# Fitting a minibinder to a racemase family protein

How does a small protein cover exposed aromatic rings while also satisfying the charged and polar groups beside them? Burying oily surface is favorable, but taking water away from a polar group is costly unless a new partner replaces it. This mostly helical site on an aspartate/glutamate racemase family protein from uncultured Oscillibacter sp. poses that problem to an 88-residue minibinder.

Target sequence: MKKLALIHTVRPGYLRFAGEIAAALPNISITNTLDEFLAKEAVEQGVSPHLRNRFFMTAALAESTGADLIVCTCTSMIPLMDSVCPFLRVPMILIDDEMHRRAPFLGNRVTIFATAESALAPTLQKYRESALQQDAGERQTATLACPEANSYMRAGNMEEHDRLVLKAAEKIRDTDLVILAQYSITHLAERIKAICGCEVIGSGTYCIQEIARILDEPIQSKKM

Starting binder: MRRRSAFERRLRSLYDEFASNPDVSLDPEERREIEEIFEAALRSRGGSDPIARDLESIRRFMDGMGARDREIIFDFVDLLRNYRRRRR

Modelled complex:
């Protein structure tokens, strides 16, 4: 049985993502590790040698479960991946890796939307690097932050978080593709699409396809 | 060559910092093995073969070393990879 380890940094949505994986890939074993300090520190102080060290230790613990693949669900860890991944004996990917392989071909006027400031610049850079590497051509990019919503999420108030995210979505202009830079806002994708009138993508569905490919496991048709 | 000289000074600084760290979590043989990796990088001035073998050797110790040694090792590997990337 193939083993998947998930690393999370916030509580909202991680059991939902694990449940979505389990439904799509019923023959894999899933473990979850939550380290809330990683997101808190990244949002408040940015990445640092201290945070890199902690992220490595969290990843090493995930590796110690006997995992065949590690997935980090926190895009604030983007800047740390190149430093940490070489020291693991199993592959580690970010939840948004596959989404960014596909995104340059889904729209030319792109808004990257996050609640955590720490996720915006790294996600924009990751998007631009993917587009360049794949010769996708010139694009228009914008960012949208909603840090007040992030504060409510970390305090456990998802009602206010969601309200503020949807209100911020009203500011989206001149856009044919919205990239949701955090899994924690992807439950709002259809409502954001209704507000902005353009395509909205999140990382989860693409990540499940990538997990299935790496582990060589078939994706089950929906009967959920 | 100013870029090479700055690279070599930074690499030497990281080696000196590692060698002088009083962290006792690694045994002498483990420390010597890592020190030889630093010394080889200094001798080659960062232009030698891929560090795949060196990463595997270092990987064996990463869990058990103290946080300061680990920070030095991350900086060392990042320095080498960035230097080699820029030479392309």
């Amino acid at each position: 049985m193939k083993k998947l380890a998930l690393i999370h940094t916030v509580r909202p949505g991680y059991l939902r993502f694990a449940g979505e994986i389990a439904a799509a890939l019923p023959n894999i074993s899933i473990t979850n590790t939550l380290d809330e300090f990683l997101a808190k520190e990244a949002v408040e102080q940015g990445v640092s040698p201290h945070l890199r060290n902690r992220f490595f230790m969290t990843a090493a613990l995930a590796e110690s479960t006997g995992a065949d693949l590690i997935v980090c669900t926190c895009t604030s860890m983007i800047p740390l991946m190149d430093s940490v991944c070489p020291f693991l004996r199993v592959p580690m990917i970010l939840i948004d890796d596959e989404m960014h392989r596909r995104a340059p071909f889904l729209g030319n006027r792109v808004t990257i939307f996050a609640t955590a400031e720490s996720a915006l610049a790294p996600t924009l850079q990751k998007y631009r690097e993917s587009a360049l590497q794949q010769d996708a051509g010139e694009r228009q990019t914008a960012t949208l932050a909603c840090p007040e919503a992030n504060s409510y999420m970390r305090a456990g108030n998802m009602e206010e978080h969601d309200r503020l995210v949807l209100k911020a979505a009203e500011k989206i202009r001149d856009t044919d593709l919205v990239i949701l830079a955090q899994y924690s806002i992807t439950h709002l994708a259809e409502r954001i699409k209704a507000i902005c009138g353009c395509e909205v993508i999140g990382s989860g569905t693409y990540c499940i396809q990538e997990i299935a490919r790496i582990l060589d496991e078939p994706i089950q048709s929906k009967k959920m | 060559m100013r870029r090479r000289s700055a690279f070599e000074r930074r690499l030497r600084s990281l080696y000196d910092e590692f060698a002088s760290n009083p962290d006792v979590s690694l045994d002498p043989e483990e420390r010597r093995e890592i020190e030889e990796i630093f010394e080889a990088a200094l001798r080659s001035r960062g232009g030698s073969d891929p560090i795949a073998r060196d990463l595997e050797s270092i990987r064996r110790f990463m869990d058990g070393m103290g946080a300061r040694d680990r920070e030095i090792i991350f900086d060392f590997v990042d320095l080498l990879r960035n230097y080699r990337r820029r030479r392309r």

All structures and binding changes here are computed predictions, not experimental observations. Each round mutates the baseline, the best binder so far, and mutations carry forward only when they improve on it.

## Round 1: Met62Arg, Asp63Glu, Phe74Tyr

Q: What happens with Met62Arg and Asp63Glu in helix 3 and Phe74Tyr in helix 4?

A: The predicted effect is strongly negative, and no reliable pose emerges. In the baseline, binder Met62 and Phe74 both rest against target Phe56 and Phe87. A charge or hydroxyl may suit that oily patch poorly, though no mutation is isolated.

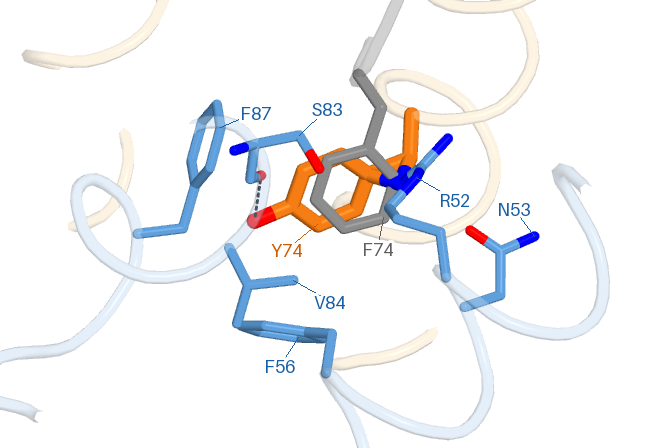
Phe74Tyr near target Arg52, Phe56 and Phe87, with the old side chain gray, the new one orange and target residues blue. In every panel, a dashed line is a polar contact in that particular model; the text follows the consensus of the predictions, so the two can differ.

## Round 2: Val77Phe, Arg81Leu

Q: How does helix 4 respond to Val77Phe and Arg81Leu?

A: The modelled interaction gets stronger, and both join the baseline. Binder position 77 still meets target Phe87, now with a broader ring. Binder Leu81 gives up a hydrogen bond to the target's Asp82 backbone and only grazes its Pro86, so aromatic packing is the likelier benefit.

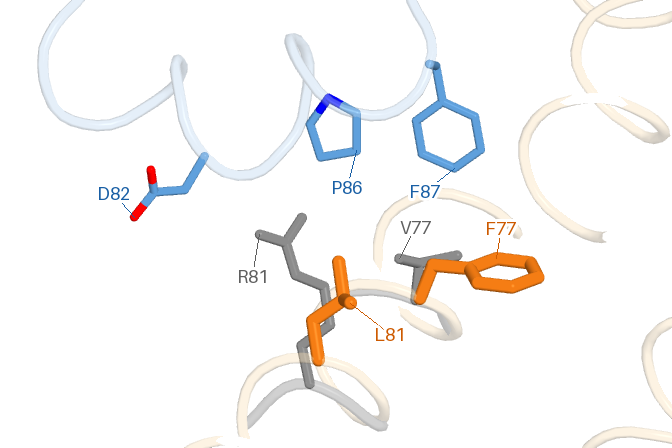
Arg81Leu and Val77Phe with target Asp82, Pro86 and Phe87.

## Round 3: Glu71Arg, Phe77Leu

Q: What follows from Glu71Arg and Phe77Leu, both in helix 4?

A: The modelled interaction gets much weaker, leaving the binder's placement uncertain. Leucine removes the ring facing target Phe87, while arginine reverses a charge beside target Pro49. Either could contribute.

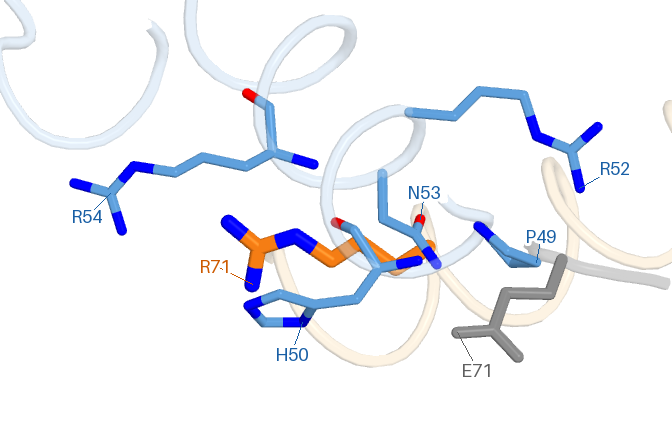
Glu71Arg laid onto the earlier pose, near target Pro49, Arg52 and Asn53.

## Round 4: Asp63Asn, Glu71Leu, Asp75Glu

Q: What if three acidic residues change, through Asp63Asn, Glu71Leu and Asp75Glu?

A: A large negative effect is predicted, without a dependable pose. Binder Asp75 forms a salt bridge with target Arg52 in the baseline. Lengthening it while removing a nearby acid may upset that pairing.

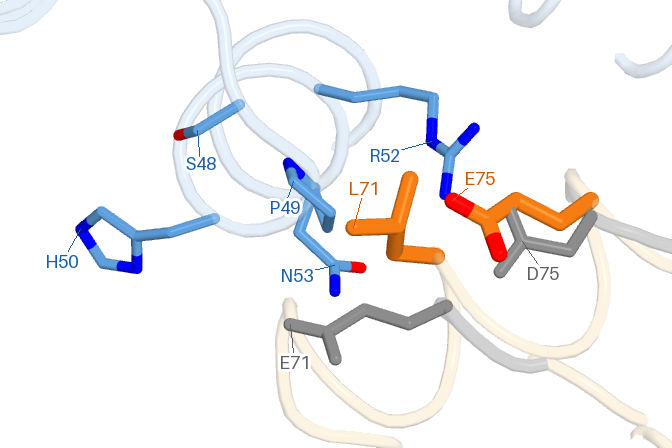
Glu71Leu and Asp75Glu overlaid on the earlier pose, near target Pro49 and Arg52.

## Round 5: Ala6Glu, Pro50Ala, Asp63Val

Q: What do Ala6Glu in helix 1 and Pro50Ala and Asp63Val in helix 3 do?

A: The predicted effect is positive, and all three are kept. Binder Val63 settles against target Phe56 and Met57, which aspartate only brushes. Binder Arg59 gains a hydrogen bond to the target's Pro86 backbone and escapes the like charge of its Arg89, but loses bonds to target Glu63 and the Phe87 backbone. Better hydrophobic matching is plausible, though the other mutations, which make no steady contact, could act indirectly.

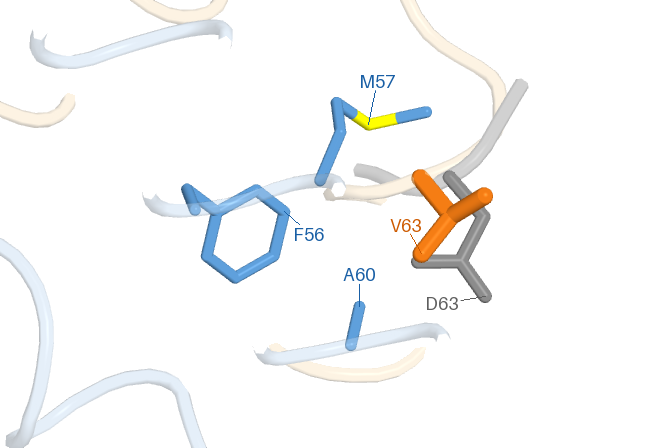
Asp63Val with target Phe56, Met57 and Ala60.

## Round 6: Ile58Tyr, Ile73Met, Asp78His

Q: How do Ile58Tyr in helix 3 and Ile73Met and Asp78His in helix 4 fare?

A: They make the modelled interaction much weaker. Binder Tyr58 still reaches target Phe87, but binder Met73 does not. Histidine loses aspartate's salt bridge to target Arg52 and hydrogen bond to target Ser83. Hydrogen bonds elsewhere also vanish, suggesting a wider disturbance.

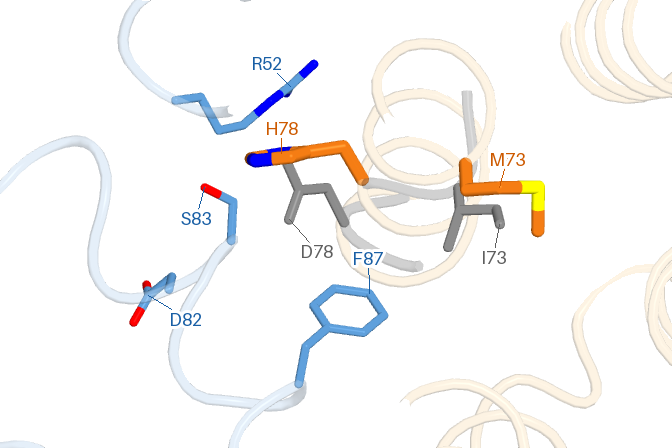
Asp78His and Ile73Met with target Arg52, Ser83 and Phe87.

## Round 7: Glu71Gln, Arg88Gln

Q: What comes of neutralizing two charges with Glu71Gln and Arg88Gln?

A: The predicted effect is about neutral. Binder Gln71 stays against target Pro49 but loses the hydrogen bond to target Asn53, which appears dispensable here. The binder's terminal residue 88 makes no lasting contact either way.

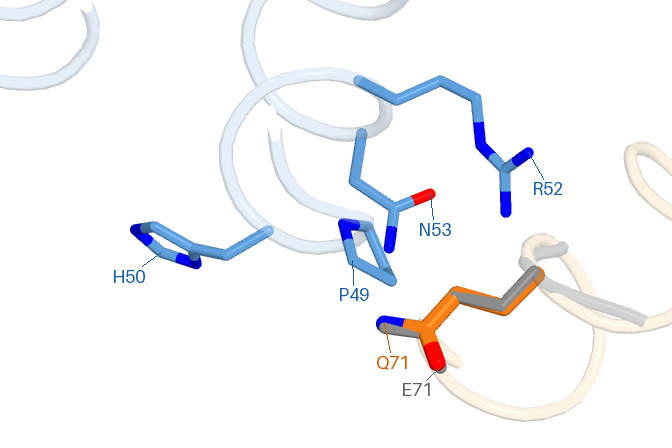
Glu71Gln with target Pro49 and Asn53.

## Round 8: Arg59Trp, Ala67Ile, Glu71Pro

Q: What about Arg59Trp in helix 3, with Ala67Ile and Glu71Pro in helix 4?

A: The predicted effect is strongly negative, and the binder finds no convincing position. Tryptophan probably cannot reproduce arginine's hydrogen bonds to the target backbone at Pro86 and Leu88. Proline may also distort helix 4.

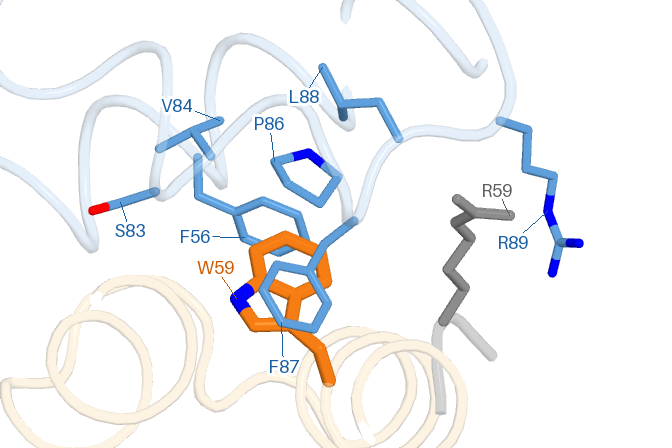
Arg59Trp laid onto the earlier pose, near target Pro86, Phe87 and Leu88.

## Round 9: Ala67Arg, Phe74Lys

Q: What happens when Ala67Arg and Phe74Lys add positive charge to helix 4?

A: The modelled interaction gets far weaker, with no trustworthy pose. Lysine replaces a ring nestled among target Arg52, Phe56 and Phe87. Burying a charge beside a like charge is probably costly, although Ala67Arg may contribute.

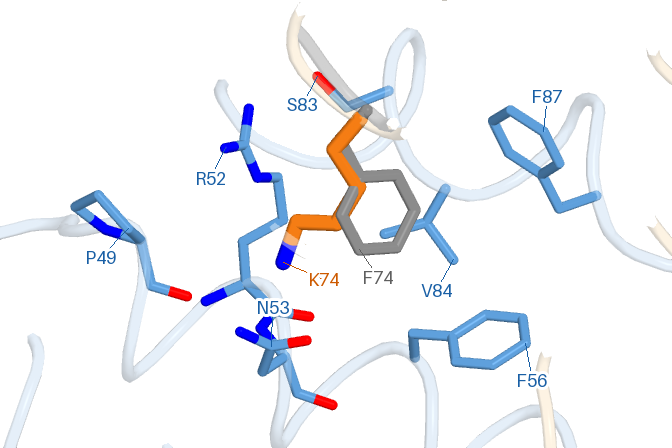
Phe74Lys overlaid on the earlier pose, among target Arg52, Phe56 and Phe87.

## Round 10: Leu55Tyr, Met62Ile, Ala67Tyr

Q: Where do Leu55Tyr and Met62Ile in helix 3, plus Ala67Tyr, lead?

A: The modelled interaction is essentially unchanged. Binder positions 55 and 62 keep their hydrophobic partners. Binder Tyr67 adds a hydrogen bond to target His50, and binder Arg85 pairs with target Asp82, but binder Glu71 loses its contacts. Gains and losses may cancel.

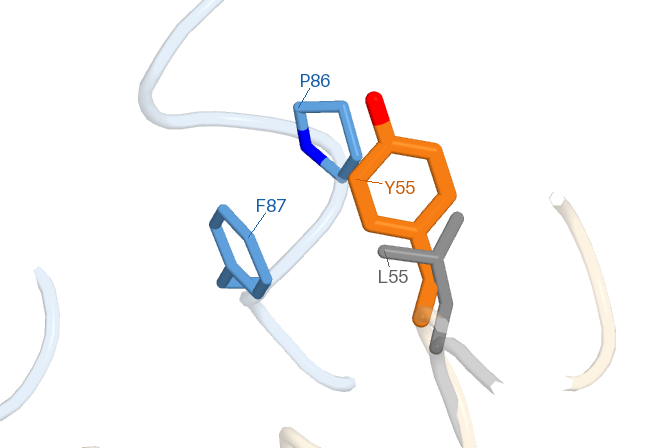
Leu55Tyr with target Pro86 and Phe87.

## Round 11: Glu8Arg, Glu71Gln

Q: How does Glu71Gln behave alongside Glu8Arg in helix 1?

A: Little change is predicted. Binder Gln71 trades the hydrogen bond to target Asn53 for bonds to the target's Arg52 and Pro49 backbone, apparently an even exchange. Binder position 8 remains off the interface.

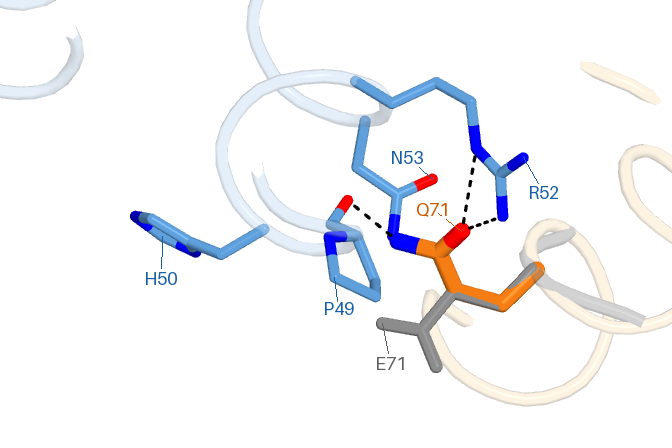
Glu71Gln with target Pro49, Arg52 and Asn53.

## Round 12: Glu71Arg, Phe77Tyr

Q: What results from pairing Glu71Arg with Phe77Tyr?

A: The predicted effect is roughly neutral. Binder Arg71 keeps touching target Pro49 but drops the bond to target Asn53, while binder Tyr77 covers target Pro86 and Phe87. This points toward Phe77Leu as the trouble in round 3, although the baselines differ.

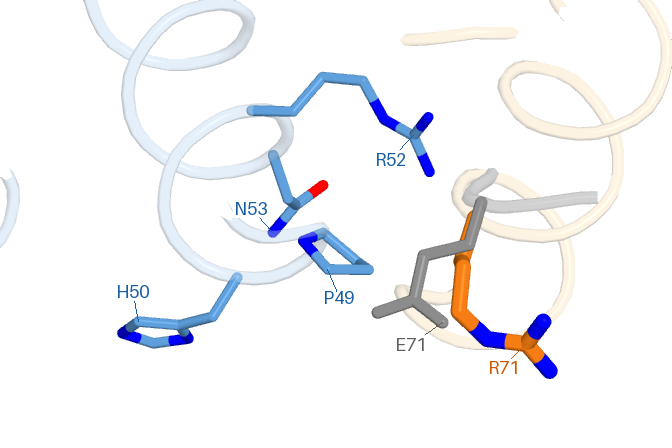
Glu71Arg with target Pro49, Arg52 and Asn53.

## Round 13: Glu35Leu, Asp54Ala, Glu71Asp

Q: What do Glu35Leu in helix 2, Asp54Ala in helix 3 and Glu71Asp bring?

A: The modelled interaction gets stronger, and all three enter the baseline. Binder Asp71 leaves target Pro49 and forms a salt bridge with target Arg52, keeping the hydrogen bond to target Asn53. The shorter acid may position its charge better. The other mutations make no steady contact, but indirect effects remain possible.

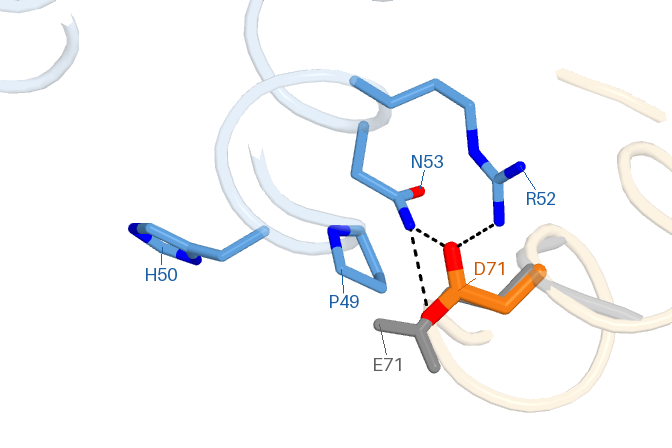
Glu71Asp with target Pro49, Arg52 and Asn53.

## Round 14: Asp71Glu, Phe74Ala

Q: How does the binder fare with Asp71Glu and Phe74Ala?

A: The predicted effect is strongly negative, and no clear pose remains. Earlier baselines tolerate glutamate at 71, so the likelier main cause is the gap alanine would leave beside target Phe56 and Phe87.

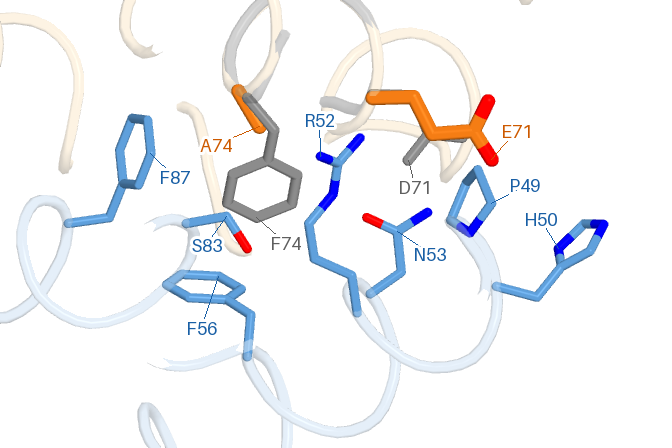
Phe74Ala and Asp71Glu with target Arg52, Phe56 and Phe87.

## Round 15: Arg60Pro, Leu81Arg, Arg86Leu

Q: What changes with Arg60Pro in helix 3 and Leu81Arg and Arg86Leu in helix 4?

A: The modelled interaction holds about steady. Binder position 81 swaps contact with target Pro86 for a hydrogen bond to the target's Asp82 backbone, suggesting that either serves. Binder position 60 only skims target Arg89, and binder position 86 has no steady partner.

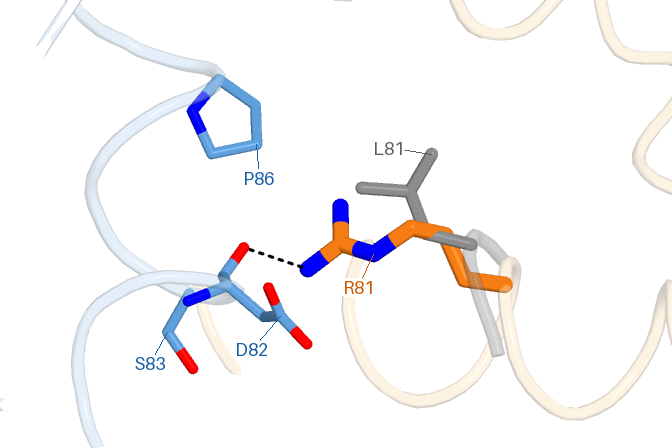
Leu81Arg with target Asp82, Ser83 and Pro86.

## Round 16: Met62Leu, Phe74Leu, Leu81Met

Q: What is the effect of the hydrophobic swaps Met62Leu, Phe74Leu and Leu81Met?

A: The modelled interaction gets much weaker. Binder positions 62 and 81 keep their partners, but binder Leu74 no longer reaches target Asn53, Phe56 or Ser83. Hydrophobicity alone seems insufficient there without the ring's breadth.

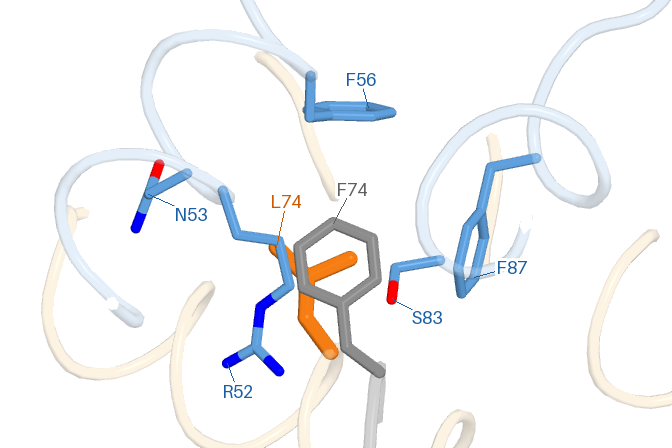
Phe74Leu with target Arg52, Asn53, Phe56, Ser83 and Phe87.

## The resulting design

The best design comes from round 13 and is predicted to interact far more strongly than the start. It carries Ala6Glu, Glu35Leu, Pro50Ala, Asp54Ala, Asp63Val, Glu71Asp, Val77Phe and Arg81Leu.

Final binder: MRRRSEFERRLRSLYDEFASNPDVSLDPEERREILEIFEAALRSRGGSDAIARALESIRRFMVGMGARDRDIIFDFFDLLLNYRRRRR

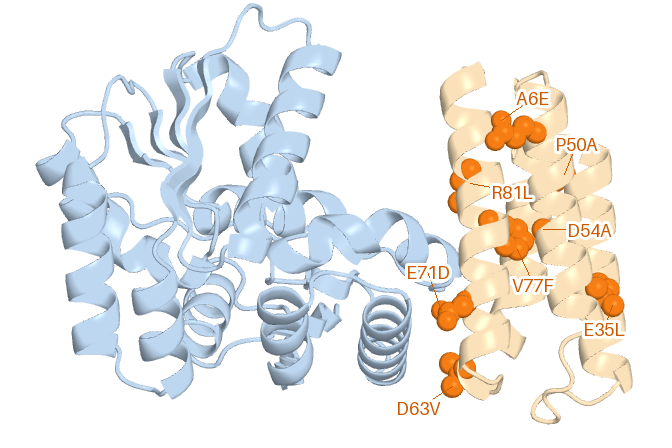
The final complex, with the target pale blue, the binder pale orange and side chains that differ from the start as orange spheres.

## What this target wants

The predictions favor hydrophobic cover for target Phe56 and Phe87 from binder helices 3 and 4. On the binder, that means phenylalanine at 74, an aromatic ring at 77 and valine at 63, supported by Leu55, Ile58, Met62 and Ile73.

Around that core, they favor binder aspartates at 71, 75 and 78 facing target Arg52, with binder Arg59 bonding to the target backbone and binder Arg70 to target Asn53. Binder positions 71 and 81 tolerate some variety.

Because mutations arrive in groups, individual roles remain inferences. With that caution, the predictions argue against replacing binder Phe74, putting charge into the oily patch, disturbing binder Asp75 or Asp78, or placing proline at binder position 71.